Scientist: The target is a phosphoesterase from Bacillota, possibly just one domain of it: MKIAVFSDTHGLAQGMIDAVREYRPDQVIHLGDGMRDAERLMREFPEIPVCTVPGNCDYDSYDPEYKVIDLCGMKAFLTHGHRYAVRSGRLDTLLYAAECSGAQIVMFGHTHRAGYDNIGGLFVLNPGTAGQGLNRTWAKLELGPTGEIHCEICKIK

The starting design is an 81-residue minibinder: QSREEEKRDKEFIKRLAYGPSLPDDGGDKLSNNAISPEEKELIDAALETLNVAEENLPPEKKYLLQDIKEVREYLRKKRAQ

Structure prediction before any mutation:
């Protein structure tokens, strides 16, 4: 299962759209601070499911602050992260929330710092910012039927 | 068996209450008691985690509901200071 993960597009959707056109994922995830950008992506690729959570800059959203979704038989906890003090460098409240939800995968944004790691049995991913700047990124997340997880941080071109 | 798991769960919930406000702080009794912006942010993060925990609590862990309610009440009072 091929998943494209984006966050923090901040009004600059074209790089994300181009990445999706080339990669042709089975699912797109947008972790907030760009709900209008995600809506534009949905219009461009109506057959590709897009899951979103609102960020701190998505003032007019009534969507849940977090979501738990099934990805290839695994549960993923999705949040922008701004409600879990992630900019302070602490992940403990975020990771506990994800654990309580039964997730094996945790995805968050907000910090604009791309990366992934295994922490306490959870696969934790931040795709970075796909918005304006020199270091714009997104993530390819590829899930196998027996729980294989392959992740690559990609540059927005 | 599950008594050890229950103890760990209750201890973690309790830690959410006292982590942001364990300023063992006793070092500066002359400072005002106002909560710093950093403390407010950590309290809000703990409150958010308690909400997620309650919303996803499986039936076998209902013993945590009272602990969650007590910690939430403590944090809300602390937040309002």
């Amino acid at each position: 299962m091929k998943i494209a993960v984006f966050s923090d597009t901040h009004g600059l959707a074209q790089g994300m759209i181009d990445a999706v056109r080339e990669y042709r994922p089975d699912q797109v995830i947008h972790l907030g601070d760009g709900m209008r950008d995600a809506e534009r992506l949905m219009r461009e690729f109506p057959e590709i499911p897009v899951c979103t959570v609102p960020g701190n800059c998505d003032y007019d959203s009534y969507d849940p602050e977090y979501k738990v979704i099934d990805l290839c038989g695994m549960k993923a906890f999705l949040t922008h992260g701004h409600r879990y003090a992630v900019r302070s460098g602490r992940l403990d409240t975020l990771l506990y929330a994800a654990e309580c939800s039964g997730a094996q995968i945790v995805m968050f944004g907000h910090t604009h710092r791309a990366g992934y790691d295994n922490i306490g049995g959870l696969f934790v991913l931040n795709p970075g910012t796909a918005g304006q700047g020199l270091n714009r990124t997104w993530a390819k997340l590829e899930l196998g039927p027996t729980g294989e997880i392959h992740c690559e941080i990609c540059k927005i071109k | 068996q599950s008594r050890e798991e229950e103890k760990r769960d209750k201890e973690f919930i309790k830690r959410l209450a006292y982590g942001p406000s364990l300023p063992d702080d006793g070092g500066d009794k002359l400072s005002n008691n106002a909560i710093s912006p950093e403390e407010k942010e950590l309290i809000d993060a703990a409150l958010e985690t308690l909400n997620v925990a309650e919303e996803n609590l499986p039936p076998e862990k209902k013993y945590l509901l009272q602990d969650i309610k007590e910690v939430r009440e403590y944090l809300r009072k602390k937040r309002a200071q």

Where do they meet?

Colleague: The site centres on a target helix carrying Thr93, Tyr96, Ala97 and Cys100, with Phe77 on a strand and Tyr66, Arg83, Tyr84, Ala85 and Arg90 in loops. The binder lays its second helix across this surface, and its first helix reaches Tyr96. All structures and outcomes here are computed predictions, unchecked by experiment. Each round is compared with the best design so far, the parent sequence.

Scientist: Does L16I, in the binder's first helix, bring about stronger binding than the starting design has?

Colleague: Yes, stronger binding is predicted. Leu16 only grazes the target's Thr93 and Tyr96, whereas isoleucine settles against Tyr96, and the binder's Phe12 gains contact with the target's Glu99. Both side chains are hydrophobic and equal in size, so shape probably makes the difference. L16I joins the parent sequence.

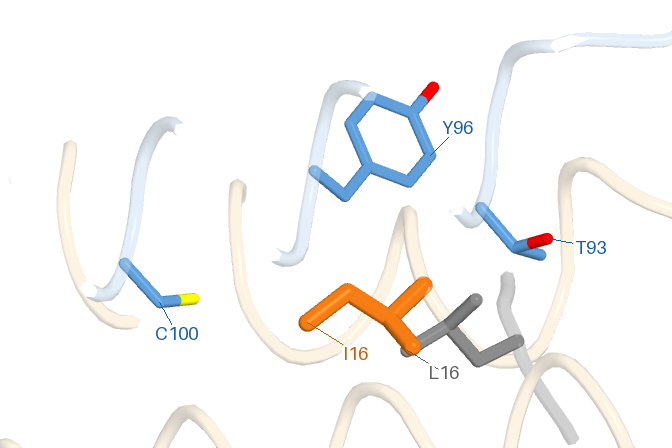
L16I beside the target's Thr93, Tyr96 and Cys100, with the old side chain gray, the new one orange and target residues blue. The close-ups each come from a single predicted structure, whose polar contacts are dashed; the discussion ignores those that don't recur across predictions.

Scientist: Help me understand how V52I with E55K, in the second helix, affects recognition of the target.

Colleague: Predicted recognition suffers badly. Val52 sits against the target's Tyr66, Phe77 and Ala97; isoleucine trades Ala97 for Tyr84. Lys55 loses the hydrogen bond Glu55 makes to Tyr66, and the binder's Asn56 lets go of Tyr66 and Ser101. The bulkier isoleucine may push the helix outward, but this round cannot separate the substitutions. Neither is kept.

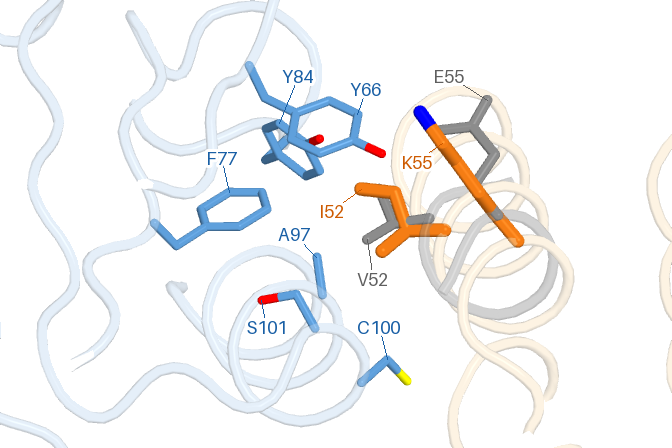
V52I and E55K near the target's Tyr66, Phe77, Tyr84 and Ala97.

Scientist: If the T49V variant were made, would it lose grip on the target?

Colleague: No, its modelled grip stays about the same. Thr49, in the second helix, hydrogen bonds to the backbone of the target's Thr93 and rests against Tyr96 and Ala97. Similarly shaped valine lacks that bond but adds nonpolar contact with Tyr84 and Thr93, while the binder's Ile16 loses Tyr96. Gains and losses seem to cancel, and threonine stays.

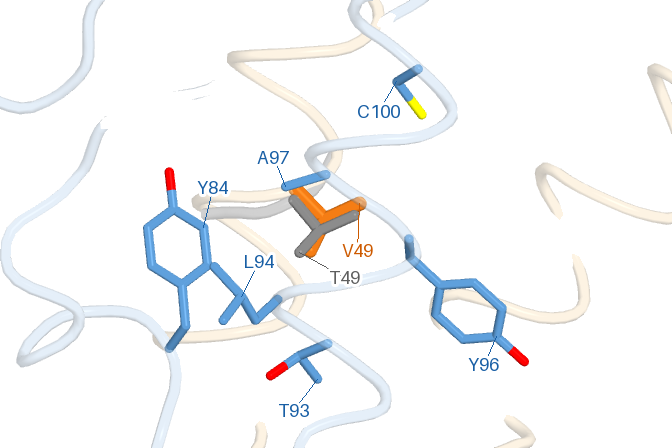
T49V among the target's Tyr84, Thr93, Tyr96 and Ala97.

Scientist: Could A45S, one turn earlier, weaken the interaction?

Colleague: Unlikely; it is predicted to stay similar. Serine keeps alanine's contacts with the target's Tyr84 and Thr93 and adds a hydrogen bond to Thr93. That bond may only repay the cost of taking a hydroxyl out of water. The parent sequence is unchanged.

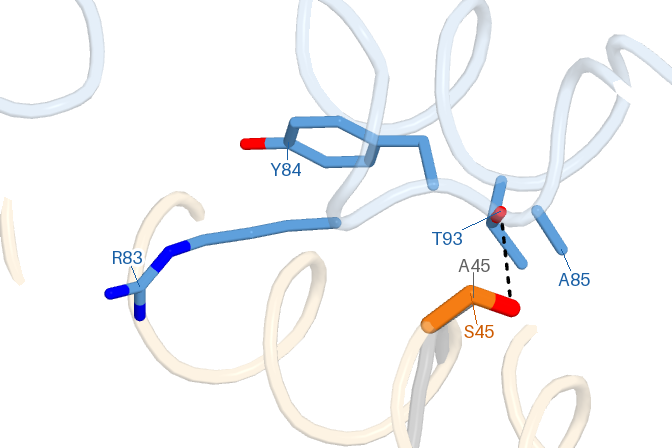
A45S next to the target's Tyr84 and Thr93.

Scientist: Does I16D give stronger binding than the parent sequence?

Colleague: No, predicted binding weakens sharply. Ile16 lies against the target's Tyr96, but with aspartate the binder cannot be placed reliably, so there are no new contacts to interpret. A short, charged side chain is plausibly a poor cover for an aromatic ring. Isoleucine remains.

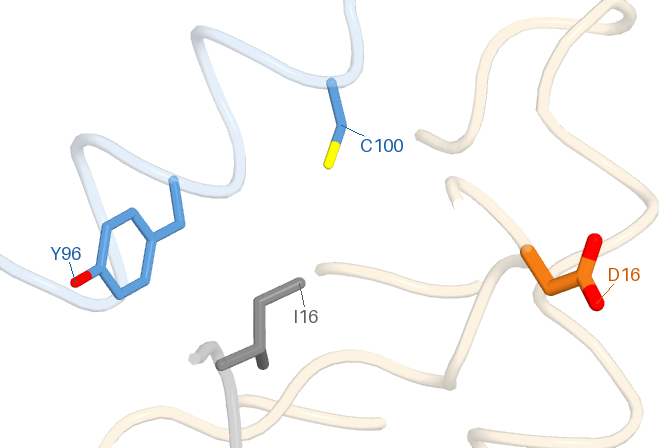
I16D laid onto the parent sequence's pose, near the target's Tyr96 and Cys100.

Scientist: What does G19L, in the first helix, do to recognition?

Colleague: Recognition is predicted to improve. Gly19 offers only a backbone hydrogen bond to the target's Arg90. Leucine preserves it and adds a side chain that nestles against Asp92, Thr93 and Tyr96. It probably fills space that glycine leaves empty, and leucine generally suits a helix better too. G19L is carried forward alongside L16I.

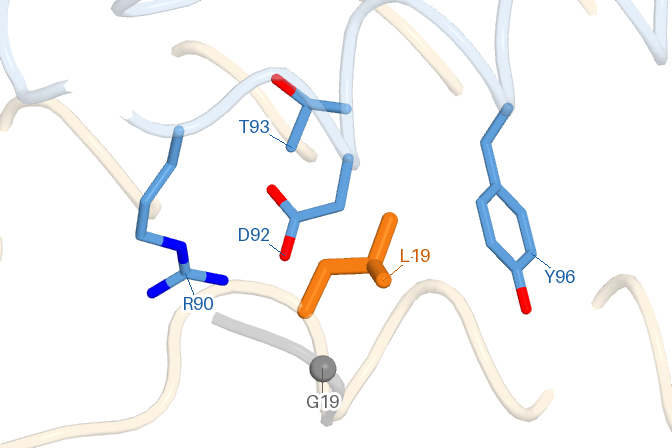
G19L with the target's Arg90, Asp92, Thr93 and Tyr96.

Scientist: Would an N56F variant lose its grip?

Colleague: No, the expected grip is about the same. Asn56, in the second helix, hydrogen bonds to the target's Tyr66 and touches Ser101. Phenylalanine cannot make that bond, but it leans on Tyr66, Val68 and Ser101. Nonpolar contact apparently compensates for the lost polar one, without a net gain, so asparagine stays.

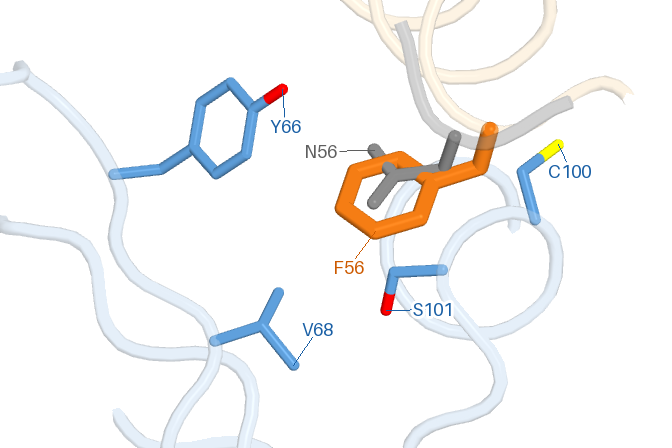
N56F beside the target's Tyr66, Val68 and Ser101.

Scientist: Could T49W weaken the interaction?

Colleague: Yes, it is predicted to weaken it severely. Threonine fits against the target's Thr93, Tyr96 and Ala97, while tryptophan leaves no trustworthy bound arrangement. Since valine is tolerated here without the hydrogen bond, the likelier problem is the bulk of tryptophan's ring system. The substitution is dropped.

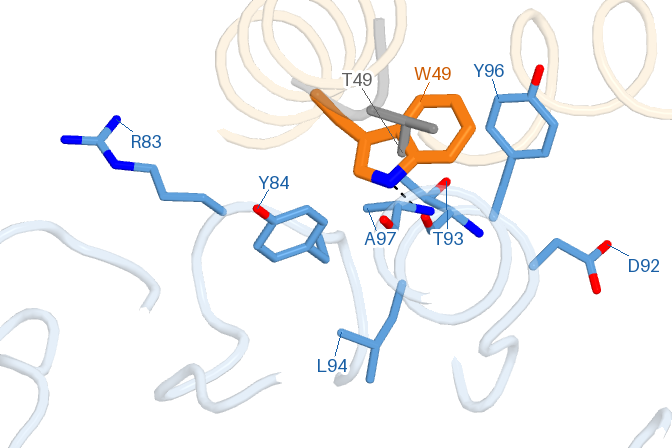
T49W amid the target's Tyr84, Thr93, Tyr96 and Ala97.

Scientist: Does F12Y, in the first helix, strengthen binding?

Colleague: No, modelled binding roughly matches the parent sequence. Phe12 lies against the target's Tyr96, Glu99 and Cys100. Tyrosine retains Tyr96 and Cys100 and hydrogen bonds to Glu99. Water competes for such bonds, which may be why the extra hydroxyl earns little. Phenylalanine is retained.

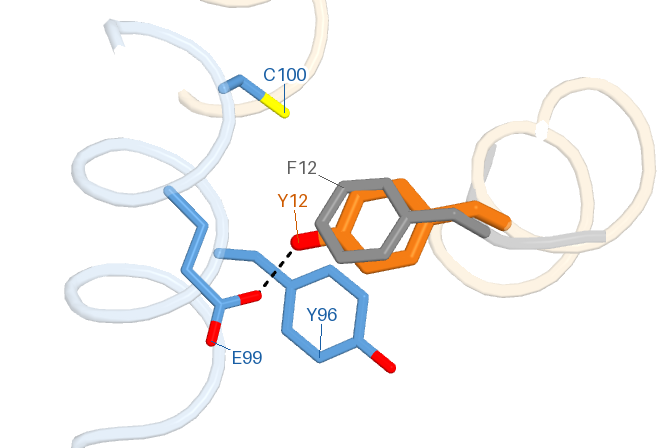
F12Y against the target's Tyr96, Glu99 and Cys100.

Scientist: How does E48A together with E55K affect recognition?

Colleague: Predicted recognition looks essentially the same, and neither is adopted. Alanine gives up Glu48's salt bridge with the target's Arg83 but still touches Tyr84. Lys55 again merely brushes Tyr66, where glutamate makes a hydrogen bond. Both polar links seem dispensable, unless one substitution offsets the other. That casts suspicion on V52I for the earlier large loss, though the parent sequence has since changed.

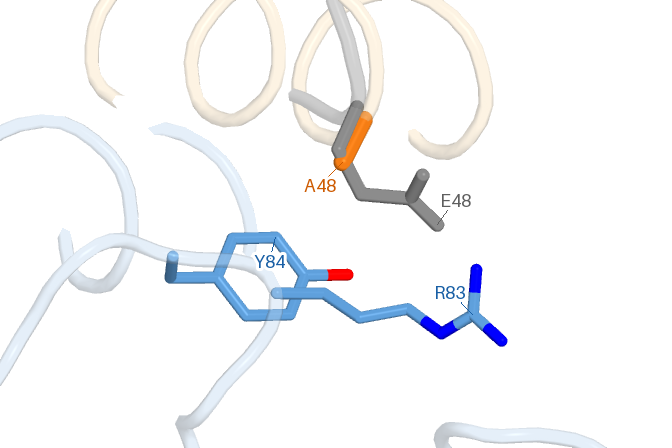
E48A near the target's Arg83 and Tyr84.

Scientist: If the A53V variant were made, would it lose grip?

Colleague: Yes, its predicted grip loosens greatly. Ala53, in the second helix, touches the target's Cys100, and so does valine, so the contacts alone don't explain it. Perhaps the gap only suits a methyl group, and valine's branch next to the backbone is awkward in a helix. Alanine stays.

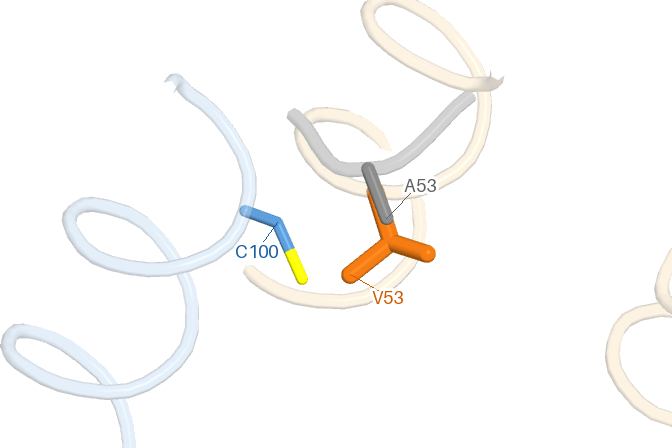
A53V facing the target's Cys100.

Scientist: Could V52R weaken the interaction?

Colleague: Yes, a drastic weakening is expected. Valine occupies the largely nonpolar patch formed by the target's Tyr66, Phe77 and Ala97, and with arginine no dependable complex emerges. A long, charged side chain is probably hard to bury there. With the V52I pair, this suggests little spare room, and valine remains.

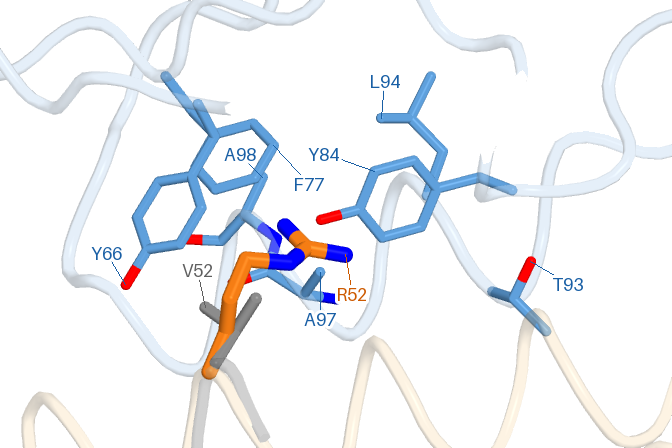
V52R laid onto the parent sequence's pose, near the target's Tyr66, Phe77 and Ala97.

Scientist: With Leu19 now in the parent sequence, does I16D bring stronger binding?

Colleague: No, predicted binding again falls steeply. Isoleucine's contact with the target's Tyr96 gives way to a complex too uncertain to read. Leucine's added contacts apparently cannot make up for a negative charge in place of this hydrophobic side chain. Ile16 is kept.

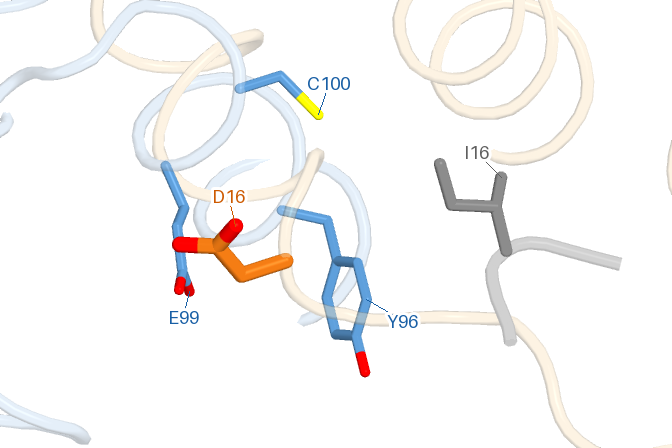
I16D laid onto the parent sequence's pose, beside the target's Tyr96, Glu99 and Cys100.

Scientist: I wonder what the neighbouring substitution R15M does to recognition.

Colleague: Recognition looks much the same in the prediction. Arginine and methionine both lie along the target's Tyr96. Each has a long, flexible chain that can cover a ring, so the contact seems not to depend on charge. Arginine stays.

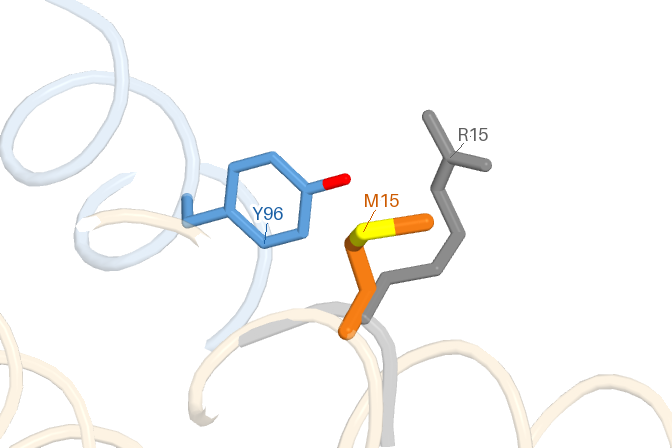
R15M alongside the target's Tyr96.

Scientist: Would a variant with E41M and A53L, both in the second helix, lose grip?

Colleague: Yes, its computed grip loosens, though less than with A53V. Met41 touches the target's Ala85 just as glutamate does, and Leu53 touches Cys100 just as alanine does, so the contacts offer no explanation. Crowding at position 53 would fit the valine result, but E41M's share is unknown. Both are discarded.

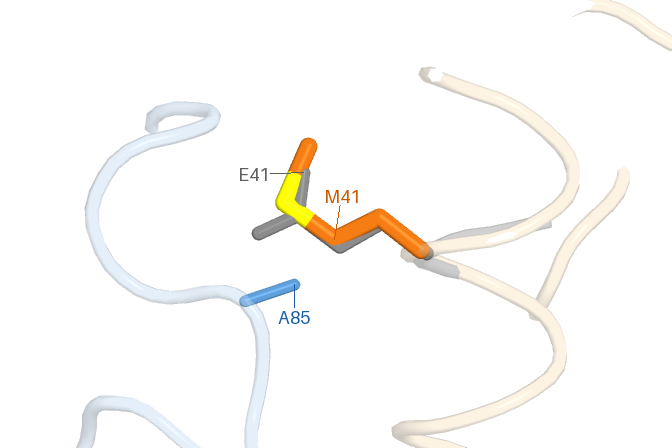
E41M next to the target's Ala85.

Scientist: Could A45S combined with E48A weaken the interaction?

Colleague: Unlikely; the pair is predicted to strengthen it. Ser45 keeps alanine's contacts with the target's Tyr84 and Thr93 and adds the hydrogen bond to Thr93. Ala48 still touches Tyr84 but loses glutamate's salt bridge to Arg83. Perhaps the smaller side chain lets the helix settle better around the serine. A45S alone makes little difference on an earlier parent sequence, and E48A never appears alone, so the credit stays with the pair. Both are kept.

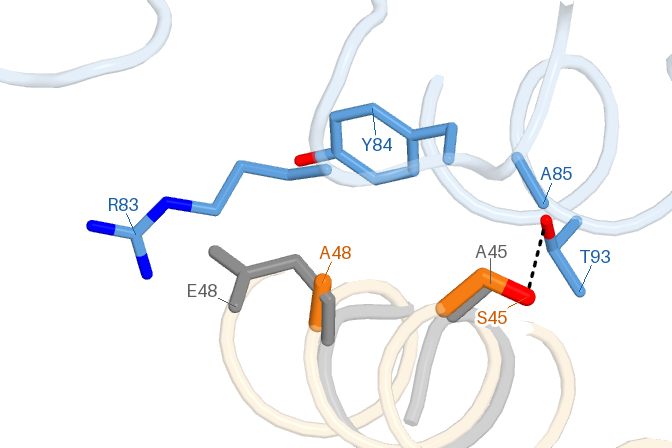
A45S and E48A with the target's Arg83, Tyr84 and Thr93.

Scientist: Which design comes out best overall?

Colleague: The one carrying L16I, G19L, A45S and E48A. It is predicted to bind far better than the starting design, with a confidently modelled interface. Its sequence is: QSREEEKRDKEFIKRIAYLPSLPDDGGDKLSNNAISPEEKELIDSALATLNVAEENLPPEKKYLLQDIKEVREYLRKKRAQ

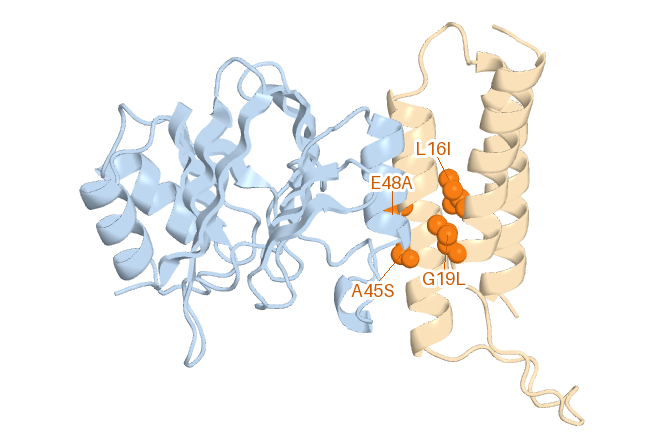
The whole final complex, with the target pale blue, the binder pale orange and side chains that differ from the start as orange spheres.

Scientist: So what does this target want from a binder?

Colleague: The predictions favor hydrophobic cover around the target's Tyr96, supplied by the binder's first helix: an aromatic ring at 12, isoleucine at 16 and leucine at 19. Position 15 takes either arginine or methionine.

Along the binder's second helix they favor compact side chains: serine at 45 paired with alanine at 48 near the target's Tyr84, threonine or valine at 49 by Thr93, valine at 52 against Tyr66, Phe77 and Ala97, and alanine at 53 facing Cys100. Position 56 accepts asparagine or phenylalanine. Individual polar links seem to matter less than fit, since added hydrogen bonds bring little on their own and the salt bridge to the target's Arg83 can go.

The substitutions to avoid, by these predictions, are aspartate at 16, tryptophan at 49, arginine at 52 and valine at 53. Isoleucine at 52 and leucine at 53 are also suspect, though each appears only in a pair.